On this target, a greasy strip runs between charged neighbors. A binder must bury oily side chains against the strip and, within a few ångströms, answer both acids and bases. A side chain that suits one spot may be wasted, or even repelled, at the next. The target is a plasmid stabilization protein from Verrucomicrobiales, and the binder is a nanobody, a single antibody domain. Every structure and outcome here comes from computation; nobody has made these proteins or measured their binding.

Target sequence: MSKDKLPFRLHPEADREAIAATKWITEDDPYQGSLFKDALTSAIRKAQEQWTIYRVFDGEYRKIRVGKFTYAIIFRVQNEEIQILAVMHLHRKPGYWKERSETWSE

Starting nanobody: QVQLVESGGGLVQAGGSLRLSCAASGITISKNDMAWYRQDPGKQRALVARIIRIGITDYDDSVKGRFTISRDNAKNTVHLQMNSLKPEDTAVYYCNAFDIDTGEDYWGQGTQVTVSS

Co-folded model of the target and the binder:
């Protein structure tokens, strides 16, 4: 089987985190806000295309840093899709997203 | 009641362009993930292009660089600009809205795109 790009979904709380992070950064510097969106897009694409190179930690979770920013996407691969559980600020304690993975229907 | 109405399909020669439009009512497109899917006879619908709520776009590799999805929030309308069309792009194209909070999908009735060689 050839390796293909997997589709992705954001958990509703991860979507809200991405919006909040983008808004916070944009309010400080609109140019940095646009760079953050680009970096987030790139991190998601890396998960979609190359997820196997990002080592699993703490069960089935993987992470990719969002460019130079103090954020990472936290994701798992299930049902042949990239499930993004968090857009986490790196100063937060890891693991708060686990409830999301347990309660995320479908 | 949510309604998605596609328009802009038709017959075009290879190398040409089309602009598909999806007029939405009953939902606000900026609060949903919006997408275009295609369906070939006997196959399941396949994602062509998507713009998620925060504005990040996602394209099938076969259309990247040729197709562009966009939103016009003021008109509550989503577009798919289709350039450099190929016979392989021939399909029924469907507008999709996905409510990330409820998990509900909404679909239009589709518009035919036919690309002649």
């Amino acid at each position: 089987m050839s390796k293909d790009k997997l589709p992705f979904r954001l958990h509703p709380e991860a979507d809200r985190e991405a919006i909040a992070a983008t808004k916070w950064i944009t309010e400080d510097d609109p140019y940095q806000g646009s760079l953050f969106k680009d970096a987030l897009t790139s991190a998601i694409r890396k998960a979609q295309e190359q997820w196997t190179i990002y080592r699993v930690f703490d069960g089935e979770y993987r992470k990719i840093r969002v460019g130079k920013f103090t954020y990472a996407i936290i994701f798992r691969v299930q049902n042949e899709e990239i499930q993004i559980l968090a857009v986490m600020h790196l100063h937060r304690k890891p693991g708060y997203w686990k409830e999301r993975s347990e309660t995320w229907s479908e | 009641q949510v309604q998605l109405v596609e328009s802009g399909g038709g017959l075009v020669q290879a190398g040409g362009s089309l602009r598909l439009s999806c007029a939405a009512s009953g939902i606000t497109i900026s609060k949903n993930d919006m997408a275009w899917y295609r369906q070939d006879p006997g196959k399941q619908r396949a994602l062509v292009a998507r713009i998620i709520r925060i504005g990040i776009t996602d394209y099938d590799d076969s259309v990247k660089g040729r197709f562009t999805i966009s939103r016009d929030n003021a008109k509550n309308t989503v577009h798919l600009q289709m350039n450099s069309l190929k016979p392989e792009d021939t399909a029924v194209y469907y507008c999709n809205a996905f409510d990330i909070d409820t998990g509900e999908d909404y679909w239009g009735q589709g518009t035919q795109v036919t690309v002649s060689s």

Residues are numbered straight along each chain, not by an antibody scheme. Most of the modelled interface comes from the nanobody's second binding loop, CDR2. There, Ile52 covers the target's Phe8 and Leu10, Ile54 sits on Ala18 and Ile19, and Ile56 covers Leu40 and Thr41. Around them, the binder's Arg50 bonds to the backbone of Phe8, Arg53 pairs with Asp15, and Asp58 and Asp61 pair with Lys5. The third loop, CDR3, adds Ile100 near Leu10, Pro12 and Asp15, and Asp101 paired with Arg16. This starting design is the first baseline.

What happens if the oily residue over Phe8 and Leu10 becomes a larger aromatic with a hydroxyl? The mutation is I52Y, in the middle of CDR2. The calculation disfavors it, so the baseline stays. The model does not settle on a trustworthy placement for Tyr52, leaving no new contacts to read. Tyrosine's extra bulk may be hard to fit here.

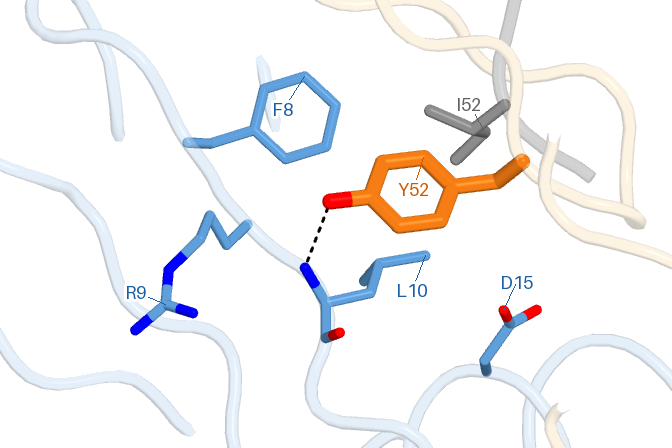
Close-up of I52Y, old side chain in gray and new one in orange, with the target's Phe8, Arg9, Leu10 and Asp15 in blue. Only one of the repeated predictions is pictured each time, with dashes for its possible hydrogen bonds; the description keeps to bonds found in a majority of the models.

Does a residue that touches nothing matter? D99N swaps an acid in CDR3 for its neutral counterpart, at a position with no steady contact to the target. This candidate ranks better and becomes the new baseline. Asn99 makes no steady contact either, so the interface does not explain the gain.

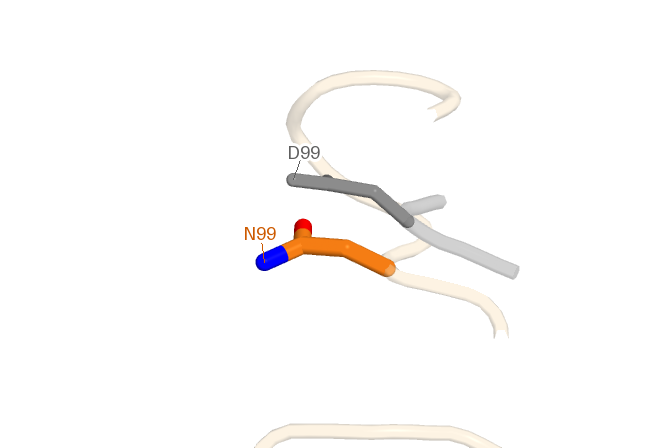
Close-up of D99N, with no target residue near enough to be drawn.

How does the site respond when a charge and an oily group trade character? One candidate carries two CDR2 mutations, R53L and I56K. Arg53 pairs with the target's Asp15 and leans on Ile19, though it also sits near the like-charged Arg16; Ile56 covers Leu40 and Thr41. The pair is far inferior by the score, and the baseline is kept. Neither new side chain gets a reliable placement. Leucine cannot pair with Asp15, and lysine brings a charge to an oily patch, so either could plausibly hurt; the candidate cannot separate them.

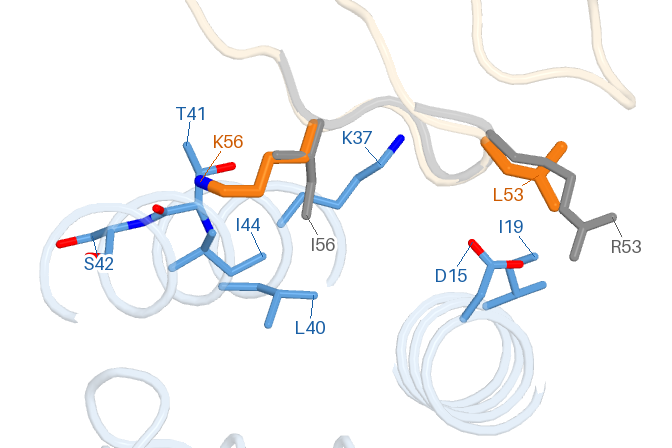
Close-up of I56K and R53L laid onto the earlier pose, with the target's Asp15, Ile19, Lys37, Leu40, Thr41, Ser42 and Ile44.

Would a much larger ring cover more of the helix surface? I54W replaces the CDR2 isoleucine that rests on the target's Ala18 and Ile19 and whose backbone bonds to Lys37. It is predicted to be very harmful, and the baseline does not move. Yet Trp54 gains contacts, reaching Leu10 and Leu40 as well as Ala18 and Ile19, and hydrogen-bonding to Asp15. Meanwhile Ile52 loses its contact with Leu10 and Arg53 its contact with Ile19. A likely reading is that the bulky ring crowds its neighbors.

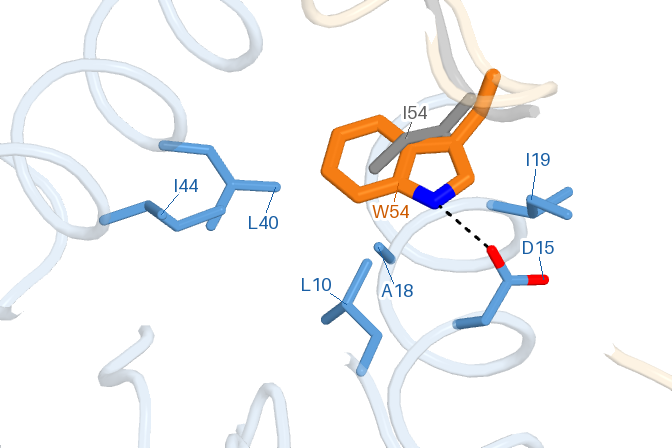
Close-up of I54W, with the target's Leu10, Asp15, Ala18, Ile19, Leu40 and Ile44.

What if a glycine gains a side chain while a nearby tyrosine is cut back? G55Y and Y59N arrive together in CDR2. Gly55 only grazes the target's Lys37, while Tyr59 bonds to Lys5 through its backbone. The calculation strongly disfavors the pair, and the baseline carries on. No dependable placement emerges for either residue. Tyrosine is far bulkier than glycine, which may be part of the trouble, but the share of each mutation is unknown.

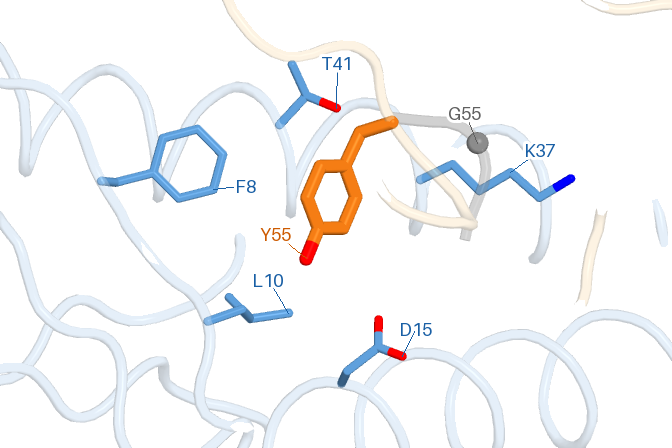
Close-up of G55Y, with the target's Phe8, Leu10, Asp15, Lys37 and Thr41.

Are both CDR2 arginines needed as arginines? R50F and R53H change them at once. Arg50's side chain bonds to the backbone of Phe8 and lies against that residue; Arg53 pairs with Asp15 and touches Ile19. This candidate ranks far worse, leaving the baseline in place. The new side chains have no confident position. Phenylalanine has no charge or polar group with which to replace Arg50's bond, a plausible cost, although R53H may contribute too.

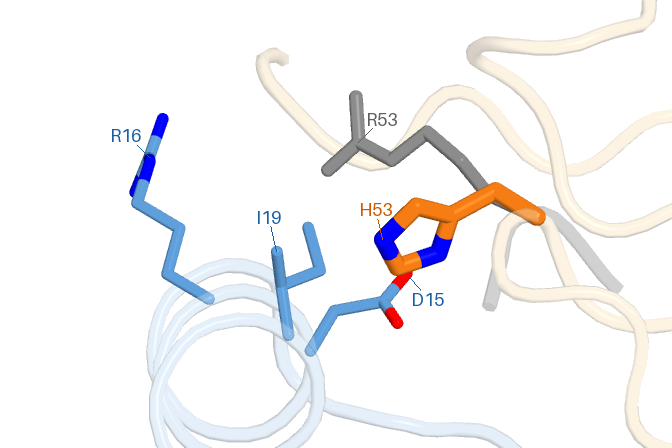
Close-up of R53H, with the target's Asp15, Arg16 and Ile19.

Can the acid near Lys5 grow longer while its neighbor turns basic? D58E and Y59R sit side by side at the end of CDR2. Asp58 pairs with the target's Lys5 and touches Phe8, and Tyr59 holds Lys5 by a backbone bond. Together they are expected to reduce affinity, so the baseline remains. Glu58 still touches Phe8 but bonds to Gln48 instead of pairing with Lys5, and Arg59 just brushes Lys5. Placing one positive charge beside another probably does not help.

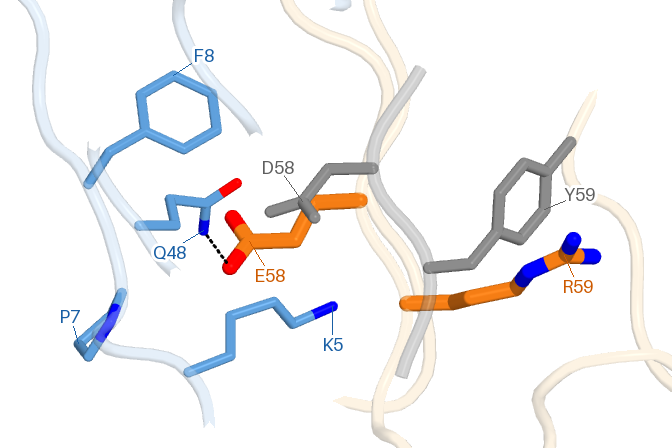
Close-up of D58E and Y59R, with the target's Lys5, Pro7, Phe8 and Gln48.

What do charges do in place of two oily CDR2 residues? I54E and I56K are tried together. Ile54 rests on Ala18 and Ile19, with a backbone bond to Lys37, and Ile56 covers Leu40 and Thr41. By the score, the candidate is greatly inferior, and the baseline holds. Neither new residue can be placed with confidence. Charged groups are poorly suited to burial against oily ones, which is the likely problem, though the two effects are not separated.

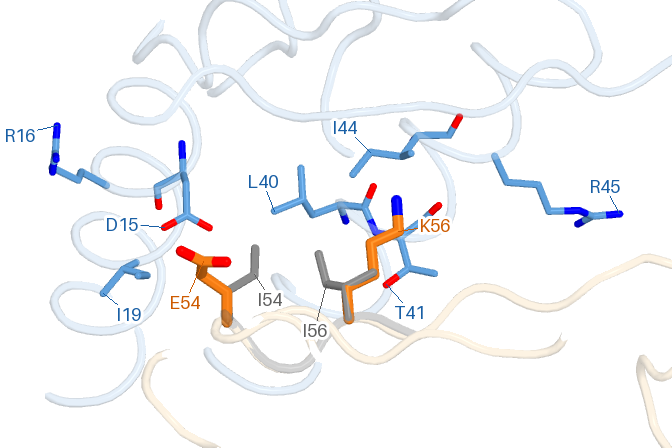
Close-up of I54E and I56K laid onto the earlier pose, with the target's Asp15, Arg16, Ile19, Leu40, Thr41, Ile44 and Arg45.

Could a large CDR3 aromatic make up for a smaller CDR2 residue? I56T trims the residue over Leu40 and Thr41, while I100W enlarges the one near Leu10, Pro12 and Asp15. This combination ranks worse, and the baseline is unchanged. The whole binder shifts in the model: Trp100 now covers Lys37, Leu40, Thr41 and Ile44, while Thr56 merely grazes Thr26. With the pose altered, the loss cannot be pinned on either mutation.

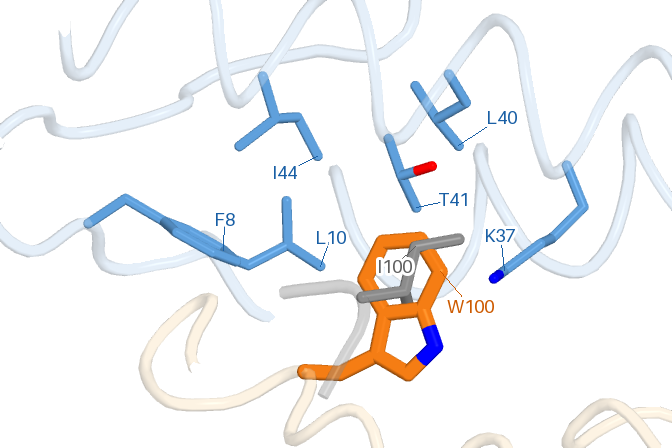
Close-up of I100W, the old binder laid onto the new pose, with the target's Phe8, Leu10, Lys37, Leu40, Thr41 and Ile44.

What if tyrosine at 55 comes with a milder change next door? G55Y is paired with I56V, which only shortens the oily residue over Leu40 and Thr41; Gly55 itself scarcely meets Lys37. The pair is predicted to be very harmful, and the baseline stands. Again the model gives no firm placement for either residue. The bulk added at 55 is a reasonable suspect, but valine's part is untested.

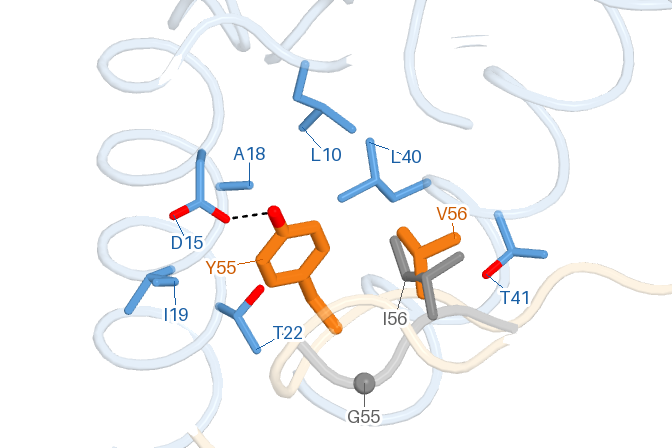
Close-up of G55Y and I56V, with the target's Leu10, Asp15, Ala18, Ile19, Thr22, Leu40 and Thr41.

Does the shape of an oily residue matter if its size does not change? I52L makes that swap in CDR2, where the baseline's Ile52 now rests on Leu10. With it comes G103R in CDR3, at a glycine that has no steady contact. The candidate is superior by the score and becomes the baseline. Leu52 lies on Phe8, Arg103 bonds to the backbone of Glu106, and Arg53 adds contact with Asp15, while Ile54 loses its backbone bond to Lys37. An arginine near an acidic residue is sensible chemistry, but the gain belongs to the pair.

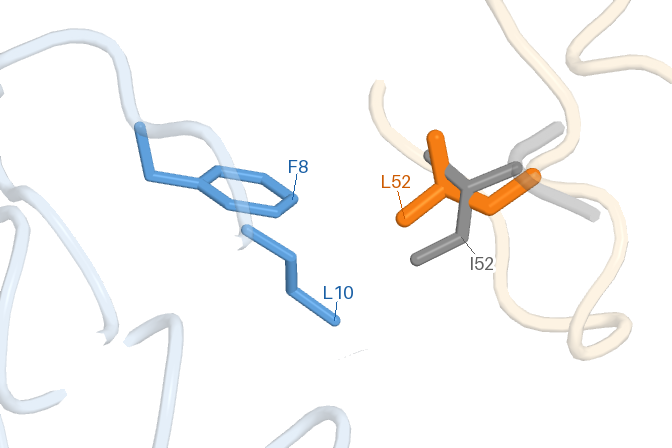
Close-up of I52L, with the target's Phe8 and Leu10.

Does the same kind of swap work at position 56? In I56L, the old isoleucine makes only glancing contact with Lys37, Thr41 and Ile44. The calculation disfavors the mutation, so the baseline stays. Leu56 actually settles on Leu40 and Thr41, but Arg50 loses its packing on Phe8 and Arg53 its packing on Asp15, and Lys64 comes near the like-charged Lys5. Those side effects may outweigh the local gain.

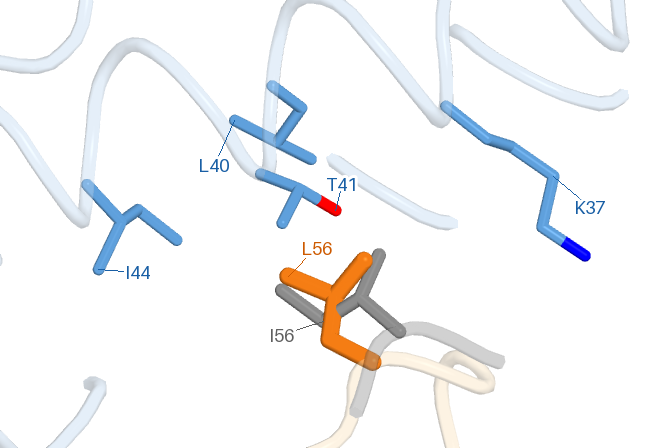
Close-up of I56L, with the target's Lys37, Leu40, Thr41 and Ile44.

What do four modest changes do together? D33E, in the first loop, lengthens an acid that sits near the target's Asp15, a like charge. I54V trims the residue on Asp15, Ala18 and Ile19. F98Y and D105S alter CDR3 residues without steady contacts. As a group they are favored by the calculation and form the new baseline. Glu33 no longer sits close to Asp15, Val54 rests on Ala18, Ile19 and Thr22, and Ile56 gains contact with Lys37, while Arg53 loses its packing on Asp15. Less repulsion near Asp15 may help, but no single mutation can claim the result.

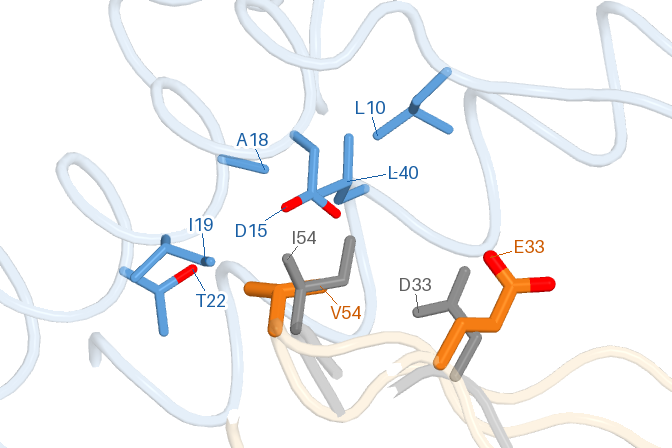
Close-up of I54V and D33E, with the target's Leu10, Asp15, Ala18, Ile19, Thr22 and Leu40.

How do a flexible side chain and a polar one fare in the oily strip? L52M acts over Phe8 and Leu10, and I56N over Lys37 and Leu40. The candidate ranks far worse, and the baseline is retained. Met52 keeps both of leucine's contacts, whereas Asn56 only skims Lys37, Thr41 and Ile44. Asp58 regains its pairing with Lys5, evidently without rescuing the score. Polar asparagine is the likelier weak point, though the mutations are not separated.

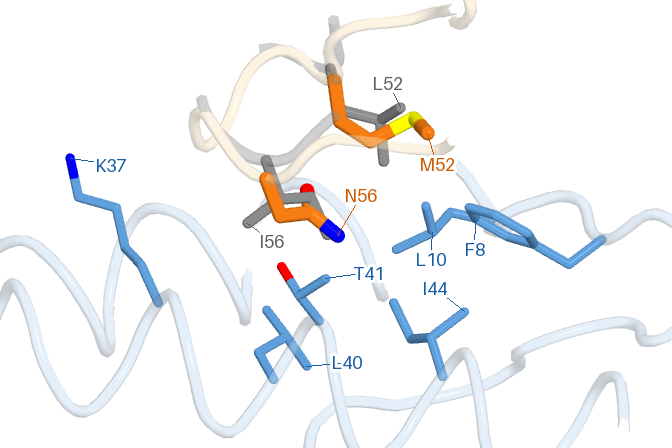
Close-up of I56N and L52M, with the target's Phe8, Leu10, Lys37, Leu40, Thr41 and Ile44.

Is the acid at position 58 still needed? In this baseline Asp58 touches Phe8 but does not pair with Lys5, and D58L makes it oily. The mutation is predicted to be harmless: the score hardly changes, and the baseline is not replaced. Leu58 touches Phe8 and Ile44, and Arg53 regains contact with Asp15. Added oily contact may offset the lost charge.

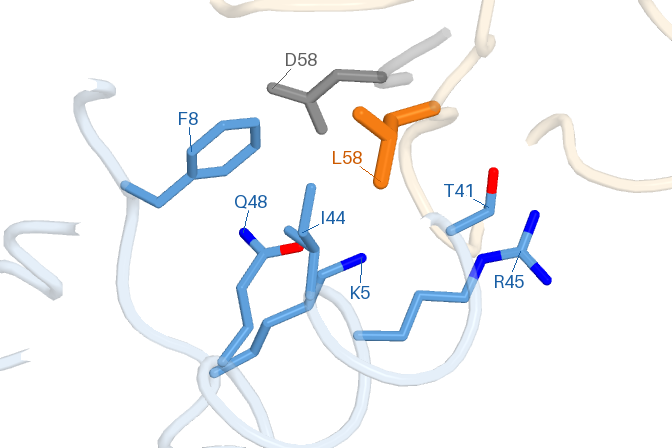
Close-up of D58L, with the target's Lys5, Phe8, Thr41, Ile44, Arg45 and Gln48.

Does I56L behave differently now that its surroundings have changed? This time Ile56 rests firmly on Lys37 and Leu40. Leucine is again inferior by the score, and the baseline keeps its isoleucine. Leu56 covers Leu40 and Thr41 but gives up Lys37. Both residues are oily and equal in size, so side-chain shape is a plausible cause, though the contacts alone do not settle it.

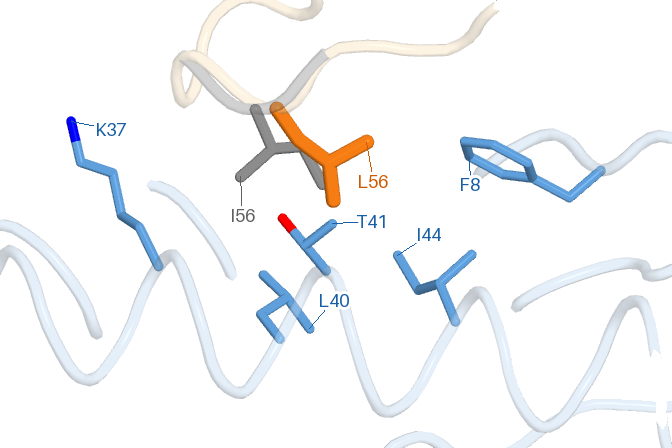
Close-up of I56L in the later baseline, with the target's Phe8, Lys37, Leu40, Thr41 and Ile44.

What remains if Arg50 loses its charge and Tyr59 its hydroxyl? R50L and Y59F are made together. Arg50 bonds to the backbone of Phe8 and packs on it; Tyr59 bonds to Lys5 through its own backbone. A large drop in affinity is expected, and the baseline stays. Leu50 still covers Phe8 but cannot make the bond, while Phe59 keeps its backbone bond. Even a renewed Asp58–Lys5 pairing does not compensate. The missing Arg50 bond is the likeliest cause, but not a proven one.

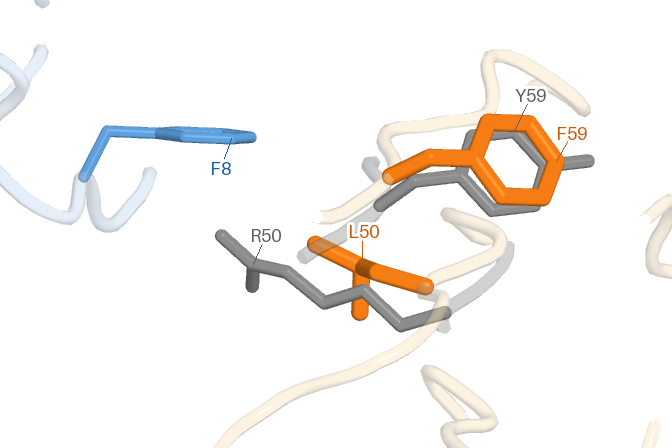
Close-up of R50L and Y59F, with the target's Phe8.

Does tyrosine at 52 fit now that the baseline has leucine there? L52Y acts over Phe8 and Leu10, and D58V replaces the acid touching Phe8. The calculation strongly disfavors the candidate, and the baseline is kept. Tyr52 and Val58 hold the same contacts as their predecessors, but Arg50 loses both its bond to Phe8 and its packing there, and Ile56 loses Lys37. Tyrosine's bulk may disturb these neighbors, though D58V could share the blame.

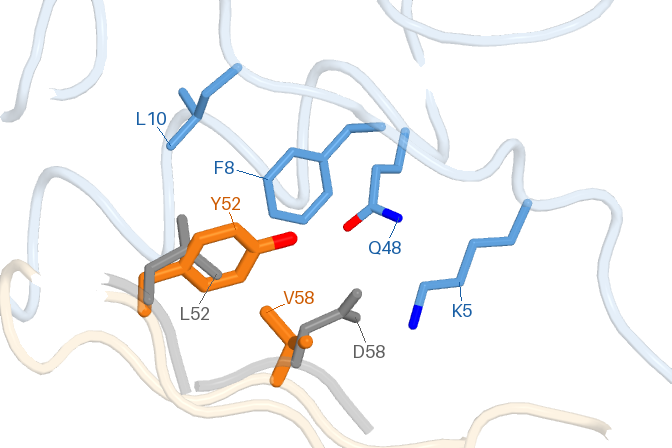
Close-up of L52Y and D58V, with the target's Lys5, Phe8, Leu10 and Gln48.

The best candidate is therefore the last baseline, which carries D33E, I52L, I54V, F98Y, D99N, G103R and D105S. It ranks far better than the starting design, and its modelled interface is confident. In it, Arg103 forms a salt bridge with the target's Glu106.

Final nanobody: QVQLVESGGGLVQAGGSLRLSCAASGITISKNEMAWYRQDPGKQRALVARILRVGITDYDDSVKGRFTISRDNAKNTVHLQMNSLKPEDTAVYYCNAYNIDTRESYWGQGTQVTVSS

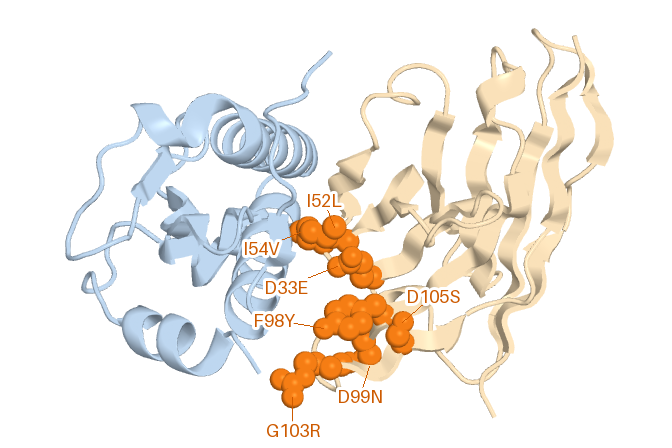
The whole final complex, target in pale blue and nanobody in pale orange, with the side chains that differ from the start as orange spheres.

What does this target want from a binder? The predictions favor a CDR2 that lays compact oily side chains along the strip and keeps its arginines at the edges. Position 56 gives the steadiest lesson: isoleucine outranks leucine in two separate baselines, and candidates with lysine, threonine, valine or asparagine there also fall behind, though always alongside another mutation. At 54, over Ala18 and Ile19, a modest branched residue suits. Tryptophan alone is strongly disfavored, glutamate fails in company, and valine succeeds within a group of four. At 52, over Phe8 and Leu10, leucine belongs to a favored pair, while tyrosine does poorly both alone and in company.

Arg50, bonded to the backbone of Phe8, and Arg53, paired with Asp15, look worth keeping, since every candidate that replaces either ranks far worse, though never through that mutation alone. Position 58 is more forgiving: leucine scores about as well as aspartate. Tyr59 is best left alone for now, as is Gly55, where tyrosine appears in two strongly disfavored pairs. In CDR3, an arginine at 103 facing Glu106 is promising but not isolated, and D99N helps for reasons the contacts do not show. Asp61 near Lys5 and Asp101 near Arg16 match opposite charges, but neither has been varied. What the predictions warn against is bulk forced into the CDR2 strip, charge or polarity set on its oily patches, and faith in contact gains alone: Trp54 touches more of the target and still ranks far worse.